# Reshaping a minibinder for a head decoration protein

The target is a head decoration protein from Bacillota, or possibly one domain of it.

Target sequence: MPAYESVPYDNLIAGMVQPIVTQSIIIEPATGAVFTRGTVMARTGFATDGTWICTIVDSAAAGAAQKVPVAVLADEIVDASTVQQRATVYTQGEFNREALIFGGTDTIANHEAALNNAKIYTKRVVN

The site is built mostly from strands and loops. It includes the target's stretch from Thr31 to Arg37, the acidic Glu76 and Asp79 on either side of Ile77, and a patch around Ile101. Our binder has 64 residues in three helices.

Starting sequence: STFERELENVLRYARRLRGRASRRLRRFVARKARRYEQLLRDGDTSADTLAAVRIFRAMAEVLQ

The two are predicted to dock like this:
């Protein structure tokens, strides 16, 4: 059986050599805050209990924190357009670079080095 | 706009999944399509509503 068939239900996860690490985050309400699995997230703050407050990474954002990738959204869909949402993200693992979603007009080229520094490894899925 | 751009990201995700999309995603898309079409019928012709109607229709078609 080809290796890619052993991971048929998760086009985002590209490998299992590196540990997959998850945590909860908060996404604050904002117009257009509808995110899907594979969205690369930046941490823009912390809740009072230390939970990360995140939004989509965007190298053109006004704030420096939003330019720095820290996680990849694990939930299939999160609609924080009107109300605060909690979500699950991956903070470490090996991901299909073609499944990653970035803000603005960003591509993997904008973020690849920073993702690697954060233990978020990007791979091409071949075959 | 930021709103339209984020919805286009959701459409890109839906296109990648196509027939593999979950019931949860299909229901989300169907619900939003109905909501924005109703806003349009109620007279909301703002750019964001027009974009949402267009994009959620495209998503619903891709996810059939």
């Amino acid at each position: 059986m080809p290796a890619y068939e052993s991971v048929p239900y998760d086009n985002l996860i590209a490998g299992m050599v590196q540990p997959i690490v998850t945590q909860s985050i908060i996404i604050e309400p904002a117009t257009g805050a509808v995110f899907t699995r594979g969205t690369v997230m930046a941490r823009t703050g912390f809740a009072t209990d230390g939970t990360w407050i995140c939004t989509i990474v965007d190298s053109a954002a006004a704030g420096a924190a939003q330019k720095v990738p820290v996680a990849v959204l694990a939930d299939e869909i999160v609609d924080a357009s009107t109300v605060q949402q909690r979500a699950t993200v991956y903070t470490q693992g090996e991901f299909n670079r073609e499944a990653l979603i970035f803000g603005g007009t960003d591509t993997i080229a904008n973020h690849e080095a920073a993702l690697n520094n954060a233990k978020i490894y990007t791979k091409r899925v071949v075959n | 706009s930021t709103f339209e751009r984020e919805l286009e990201n959701v459409l890109r995700y839906a296109r990648r999944l196509r027939g593999r999309a979950s019931r949860r995603l299909r229901r989300f898309v169907a619900r939003k399509a109905r909501r924005y079409e109703q806003l349009l019928r109620d007279g909301d012709t703002s750019a964001d509503t027009l974009a949402a109607v267009r994009i959620f229709r495209a998503m619903a078609e891709v996810l059939q």

Every structure and binding outcome here is a computer prediction, with no laboratory measurement behind it. Each mutant is made from the current lead, the best design so far, and compared with it. Substitutions always refer to the binder.

## V10I + R12E + L25F

With V10I + R12E + L25F, predicted binding is essentially unchanged. In helix 1, Ile10 rests on the target's Val34 and Thr36 as valine did, while Glu12 drops arginine's faint touch on target Ile101. The larger Phe25 in helix 2 packs against target Glu76 and Ile77, but the binder's Phe3 and Arg5 lose their contacts. Gains and losses may cancel, and the starting design remains the lead.

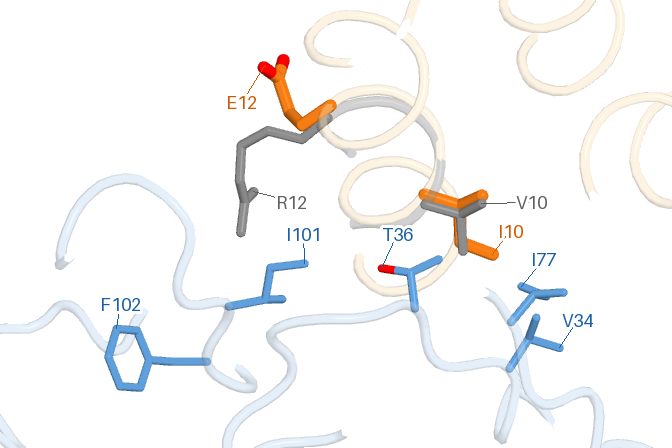
V10I and R12E near target Val34, Thr36 and Ile101, with old side chains in gray, new ones in orange and target residues in blue. In every panel, a dashed line is a polar contact in that particular model; only those that persist from model to model count as bonds in the text.

## F3Y + N9D

F3Y + N9D makes predicted binding much weaker, with no reliable placement on the target. Both helix 1 positions had packing roles, Phe3 against target Thr31 and Gly32, and Asn9 against target Ile101. A charge beside that greasy isoleucine could be costly, though the added hydroxyl may also matter.

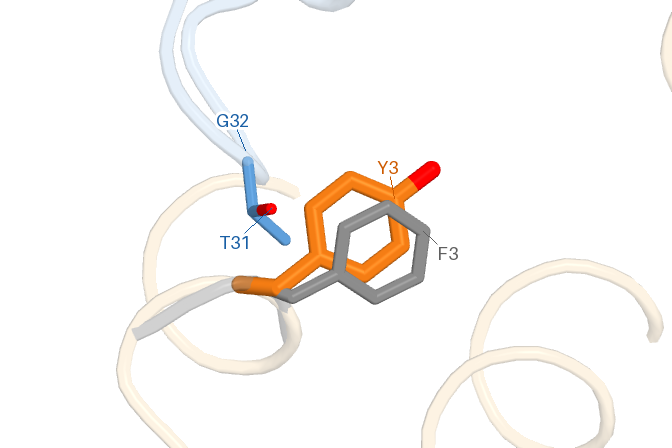
F3Y overlaid on the lead's pose, beside target Thr31 and Gly32.

## R5H + L17Y

For R5H + L17Y, predicted binding is weaker and the pose uncertain. In helix 1, Arg5 lay against the target's Gly104, and Leu17 grazed its Glu76. Histidine may lack the reach, or tyrosine may be too bulky.

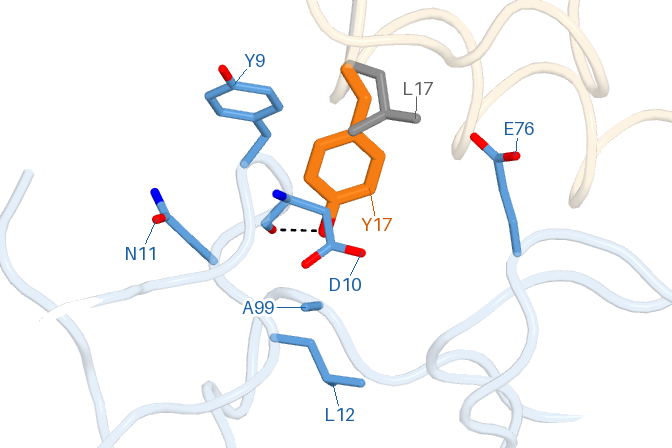
L17Y near target Tyr9, Asp10 and Glu76.

## Y13V + S22Y + K32N

Y13V + S22Y + K32N weakens predicted binding sharply and leaves no dependable pose. Three interactions are at stake: Tyr13 covered target Thr36, Arg37 and Glu76, the loop residue Ser22 hydrogen-bonded to that glutamate, and Lys32 in helix 2 formed a salt bridge with target Asp79. Any of these losses could hurt.

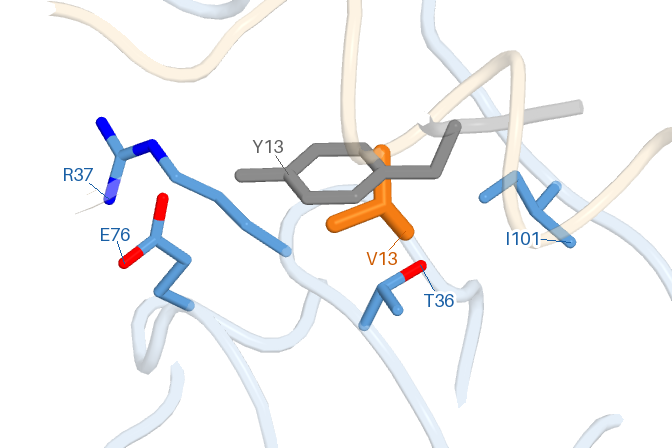
Y13V overlaid on the lead's pose, near target Thr36, Arg37 and Glu76.

## R12F + R16F

After R12F + R16F, predicted binding is far weaker, and the model cannot place the binder with confidence. These helix 1 arginines brushed the target's Ile101 and packed on its Ala99, respectively. Rigid, oily rings may fit this edge less well than flexible, charged chains.

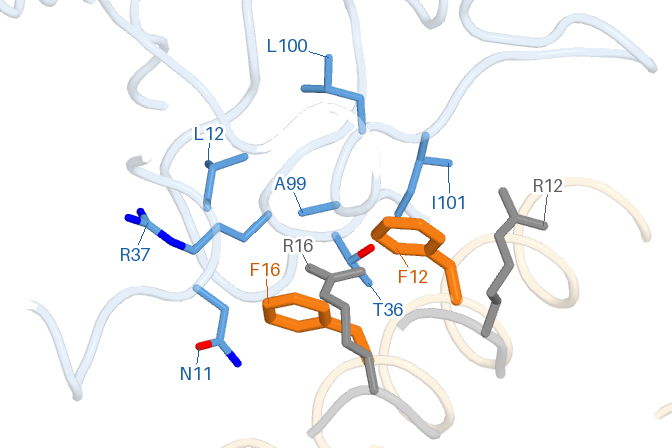
R12F and R16F overlaid on the lead's pose, near target Ala99 and Ile101.

## F3L + R12E + F28Y

F3L + R12E + F28Y gives stronger predicted binding and becomes the current lead. In helix 2, Tyr28 keeps phenylalanine's packing on target Ile77 and Asp79, gives up Val34, and adds a hydrogen bond to the aspartate. Leu3 only skims target Thr31 and Gly32, and Glu12 has no lasting contact. A hydroxyl suits a carboxylate neighbor, making F28Y a plausible contributor, although no mutant isolates it.

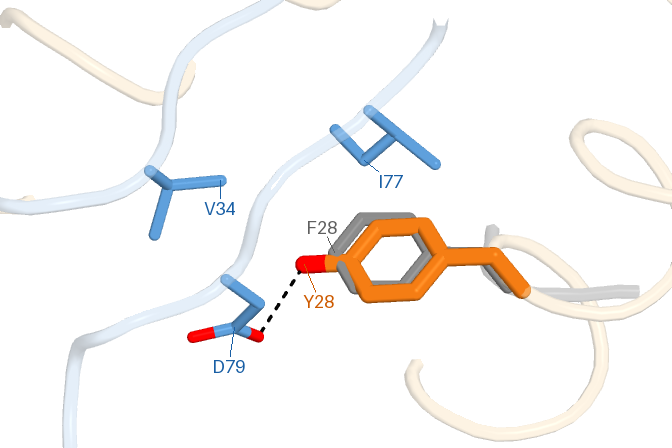
F28Y beside target Val34, Ile77 and Asp79.

## E6K + D42A + F56Y

With E6K + D42A + F56Y, predicted binding falls steeply and no clear pose emerges. Only Glu6 had a steady contact, with target Gly32. Reversing its charge may be responsible, but Asp42 in helix 2 and Phe56 in helix 3 could matter to the binder's own fold.

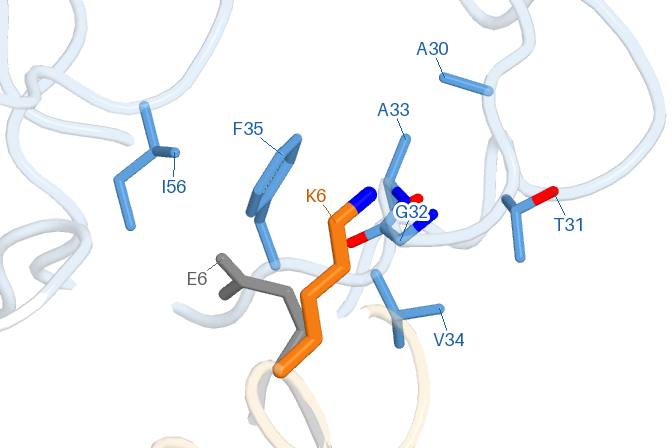
E6K overlaid on the lead's pose, near target Gly32, Val34 and Phe35.

## R5Q + L7A + R20Y

R5Q + L7A + R20Y leaves predicted binding much weaker, without a trustworthy pose. Arg5, Leu7 and the loop residue Arg20 rested on the target's Gly104, Val34 and Tyr9, respectively. Trimming leucine to alanine removes hydrophobic surface that may also support the helical bundle.

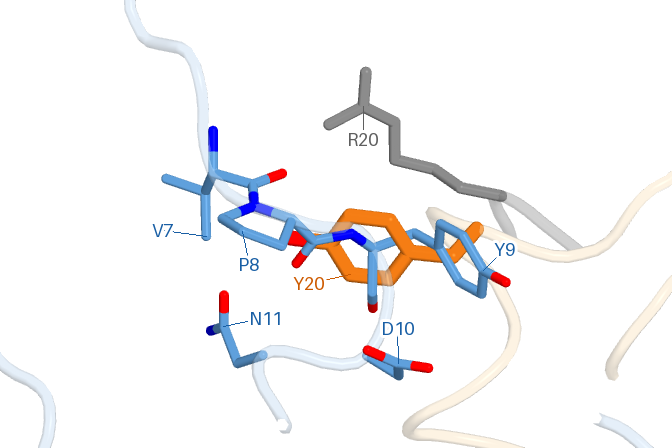
R20Y overlaid on the lead's pose, near target Pro8, Tyr9 and Asp10.

## Y13R + R16K + K32A

Y13R + R16K + K32A brings a large drop in predicted binding, and the placement becomes unreliable. In the lead, Tyr13 adds a hydrogen bond with target Asp10 to its packing, and Arg16 bonds to the backbone of target Ala99. Arginine at 13 would put a positive charge beside target Arg37, while Ala32 cannot pair with target Asp79.

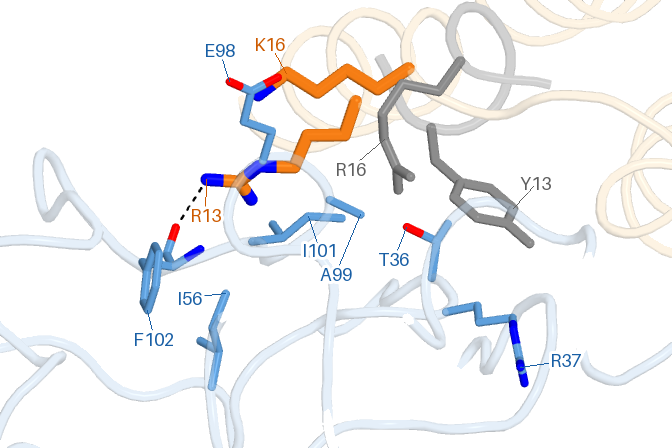
Y13R and R16K near target Thr36, Arg37 and Ala99.

## L3F + L17T

L3F + L17T leaves predicted binding about level, and the lead stays. The restored Phe3 packs on target Thr31, while the smaller Thr17 loses leucine's contacts with target Tyr9 and Asp10. Either both positions are forgiving or the effects offset each other.

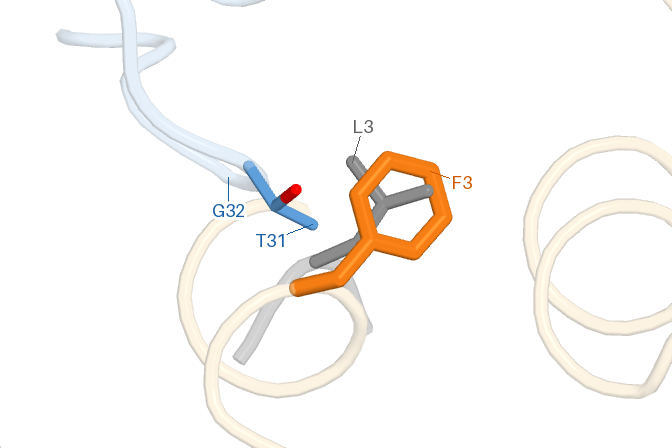
L3F beside target Thr31 and Gly32.

## N9Y + D48N

For N9Y + D48N, predicted binding is much weaker, with no settled pose. Asn9 sat against target Ile101, where a large ring may not fit. Asp48 in helix 3 made only glancing contact with target Thr31, though losing its charge could contribute.

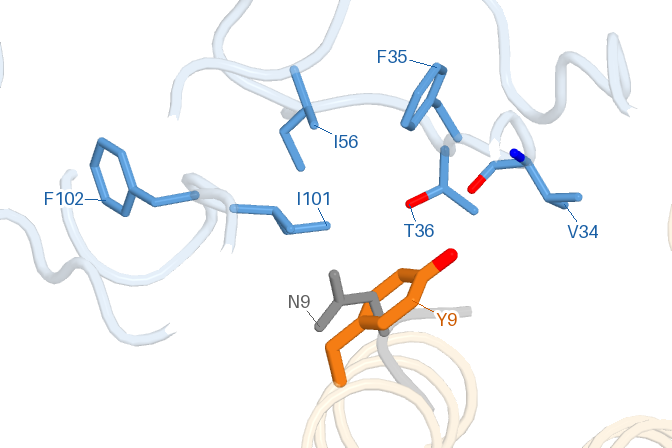
N9Y overlaid on the lead's pose, near target Ile101 and Phe102.

## T2I + Y13S + R24P

T2I + Y13S + R24P weakens predicted binding greatly and yields no credible placement. Thr2 just reached target Gly32, and Arg24 brushed target Glu76 and Ile77. Serine cannot replace Tyr13's broad packing surface, and proline may distort helix 2.

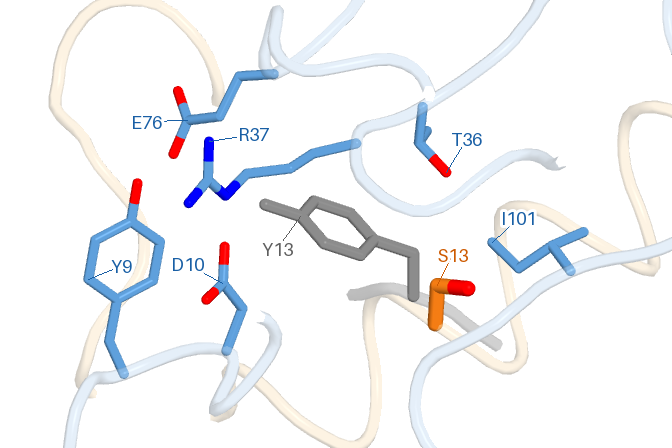
Y13S overlaid on the lead's pose, near target Asp10, Thr36 and Arg37.

## E6H + L17I

With E6H + L17I, predicted binding is much stronger, and this mutant becomes the current lead. Where Glu6 merely packed on target Gly32, His6 hydrogen-bonds to the backbone of Gly32 and Val34 and leans on Phe35. Histidine can both donate and accept hydrogen bonds, which suits exposed backbone. Ile17 retreats from target Tyr9 and only grazes Asp10.

The pose also shifts. The binder's Asn9 gains a bond to the backbone of target Phe102, and its Tyr36 gains one to target Asp79, while its Leu7 and Val10 lose packing. His6 looks the likelier driver, but the substitutions are not tested separately.

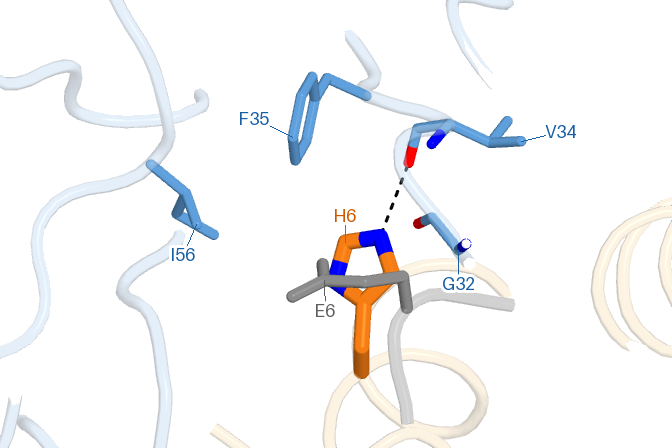
E6H beside target Gly32, Val34 and Phe35.

## V10Y + Y13K

V10Y + Y13K makes predicted binding far weaker, and the pose is no longer dependable. Val10 only lightly touched the target's Val34 and Thr36, but tyrosine may be too large for that space. Lys13 also removes the ring that covered target Thr36 and Arg37.

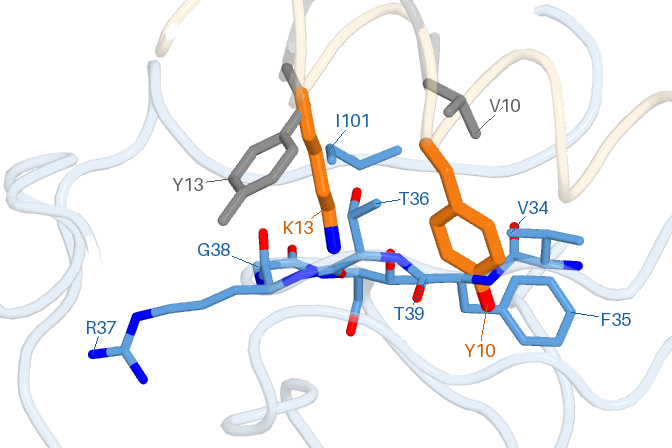
V10Y and Y13K overlaid on the lead's pose, near target Val34, Thr36 and Arg37.

## S22I + M59L

After S22I + M59L, predicted binding is much weaker, with no convincing pose. Ser22 made slight contact with target Glu76, and Met59 in helix 3 packed on target Ile77. Branched leucine may fit less well than flexible methionine, or isoleucine may strain the binder's loop.

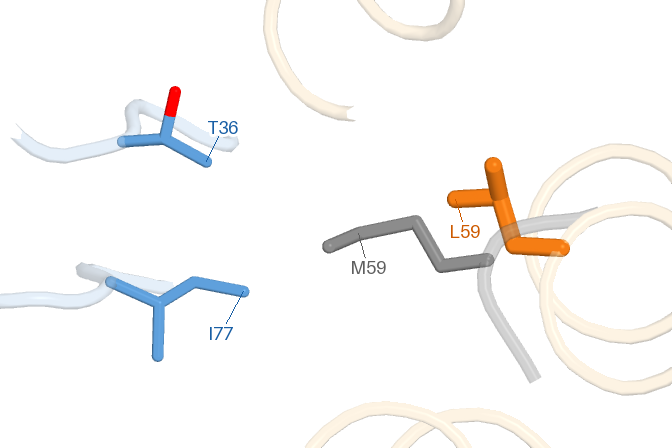
M59L overlaid on the lead's pose, near target Thr36 and Ile77.

## R5Y + Y13K + A51V

R5Y + Y13K + A51V gives weaker predicted binding. Yet Tyr5 packs on target Gly104 and Thr105, and Val51 in helix 3 on target Thr31, where their predecessors hardly touched. Lys13 swaps tyrosine's packing for a bond to the backbone of target Arg37 and contact with Ile101. Meanwhile, the binder's Asn9 and Phe56 lose packing and its Asp48 loses a backbone bond, which may outweigh the additions.

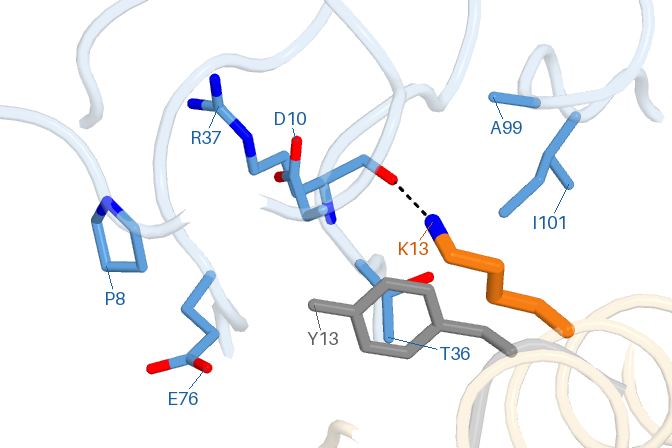
Y13K near target Thr36, Arg37 and Ile101.

## R20Y + I55S + F56I

With R20Y + I55S + F56I, predicted binding drops sharply. Tyr20 still rests on target Tyr9, as arginine did. In helix 3, however, Ile55 had covered target Gly32 and Val34, and Phe56 had spanned target Val34, Ile77 and Asp79. Neither smaller replacement holds a contact, the pose shifts, and the binder's Asp48 loses its hydrogen bonds. Lost hydrophobic packing is the likely cause.

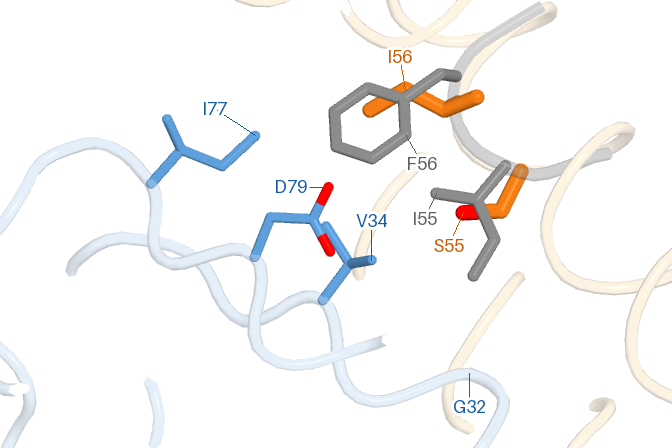
I55S and F56I near target Gly32, Val34, Ile77 and Asp79.

## L25Y + D48E

L25Y + D48E leaves predicted binding far weaker and the placement uncertain. Leu25 packed on target Glu76 and Ile77, while Asp48 hydrogen-bonded to both the side chain and backbone of target Thr31. Glutamate's extra carbon could spoil that geometry, or tyrosine could crowd its neighbors.

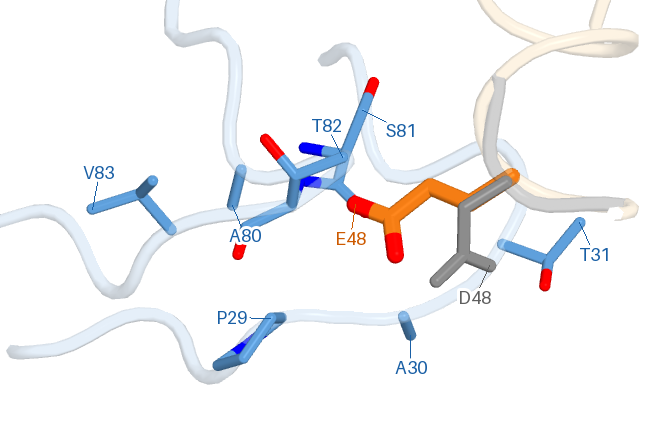
D48E overlaid on the lead's pose, near target Ala30, Thr31 and Ser81.

## The final design

The best design carries F3L + E6H + R12E + L17I + F28Y. Its predicted binding is much stronger than the starting design's, and its interface is modelled with confidence.

Final sequence: STLERHLENVLEYARRIRGRASRRLRRYVARKARRYEQLLRDGDTSADTLAAVRIFRAMAEVLQ

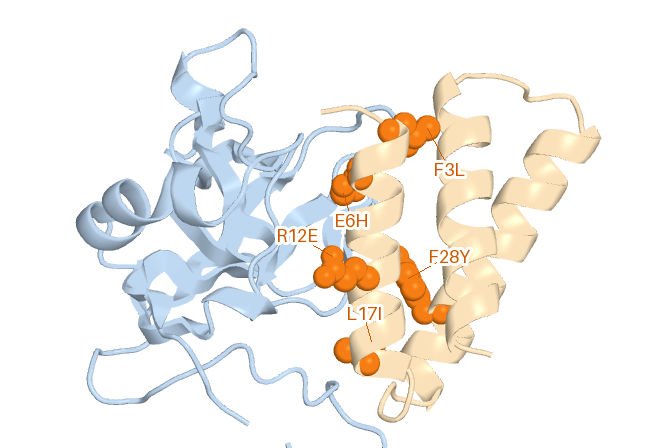
The final complex, with the target in pale blue, the binder in pale orange and side chains that differ from the start as orange spheres.

## What this target wants

On binder helix 1, the predictions favor compact polar side chains that reach the target's backbone: His6 for Gly32 and Val34, and Asn9 for Phe102. They also favor the binder's Tyr13 lying over target Thr36 and Arg37.

The target's Val34 and Ile77 appear to want hydrophobic cover, supplied by the binder's Leu25, Tyr28, Ile55, Phe56 and Met59. Polar partners complete the interface, with binder Lys32 and Tyr36 meeting target Asp79, and binder Asp48 meeting target Thr31.

The predictions argue against replacing the binder's Asn9, Tyr13, Lys32 or Asp48, or shrinking its Ile55 and Phe56, since every mutant that does so fares worse. Those substitutions always come with others, so the lesson for any single position remains an inference.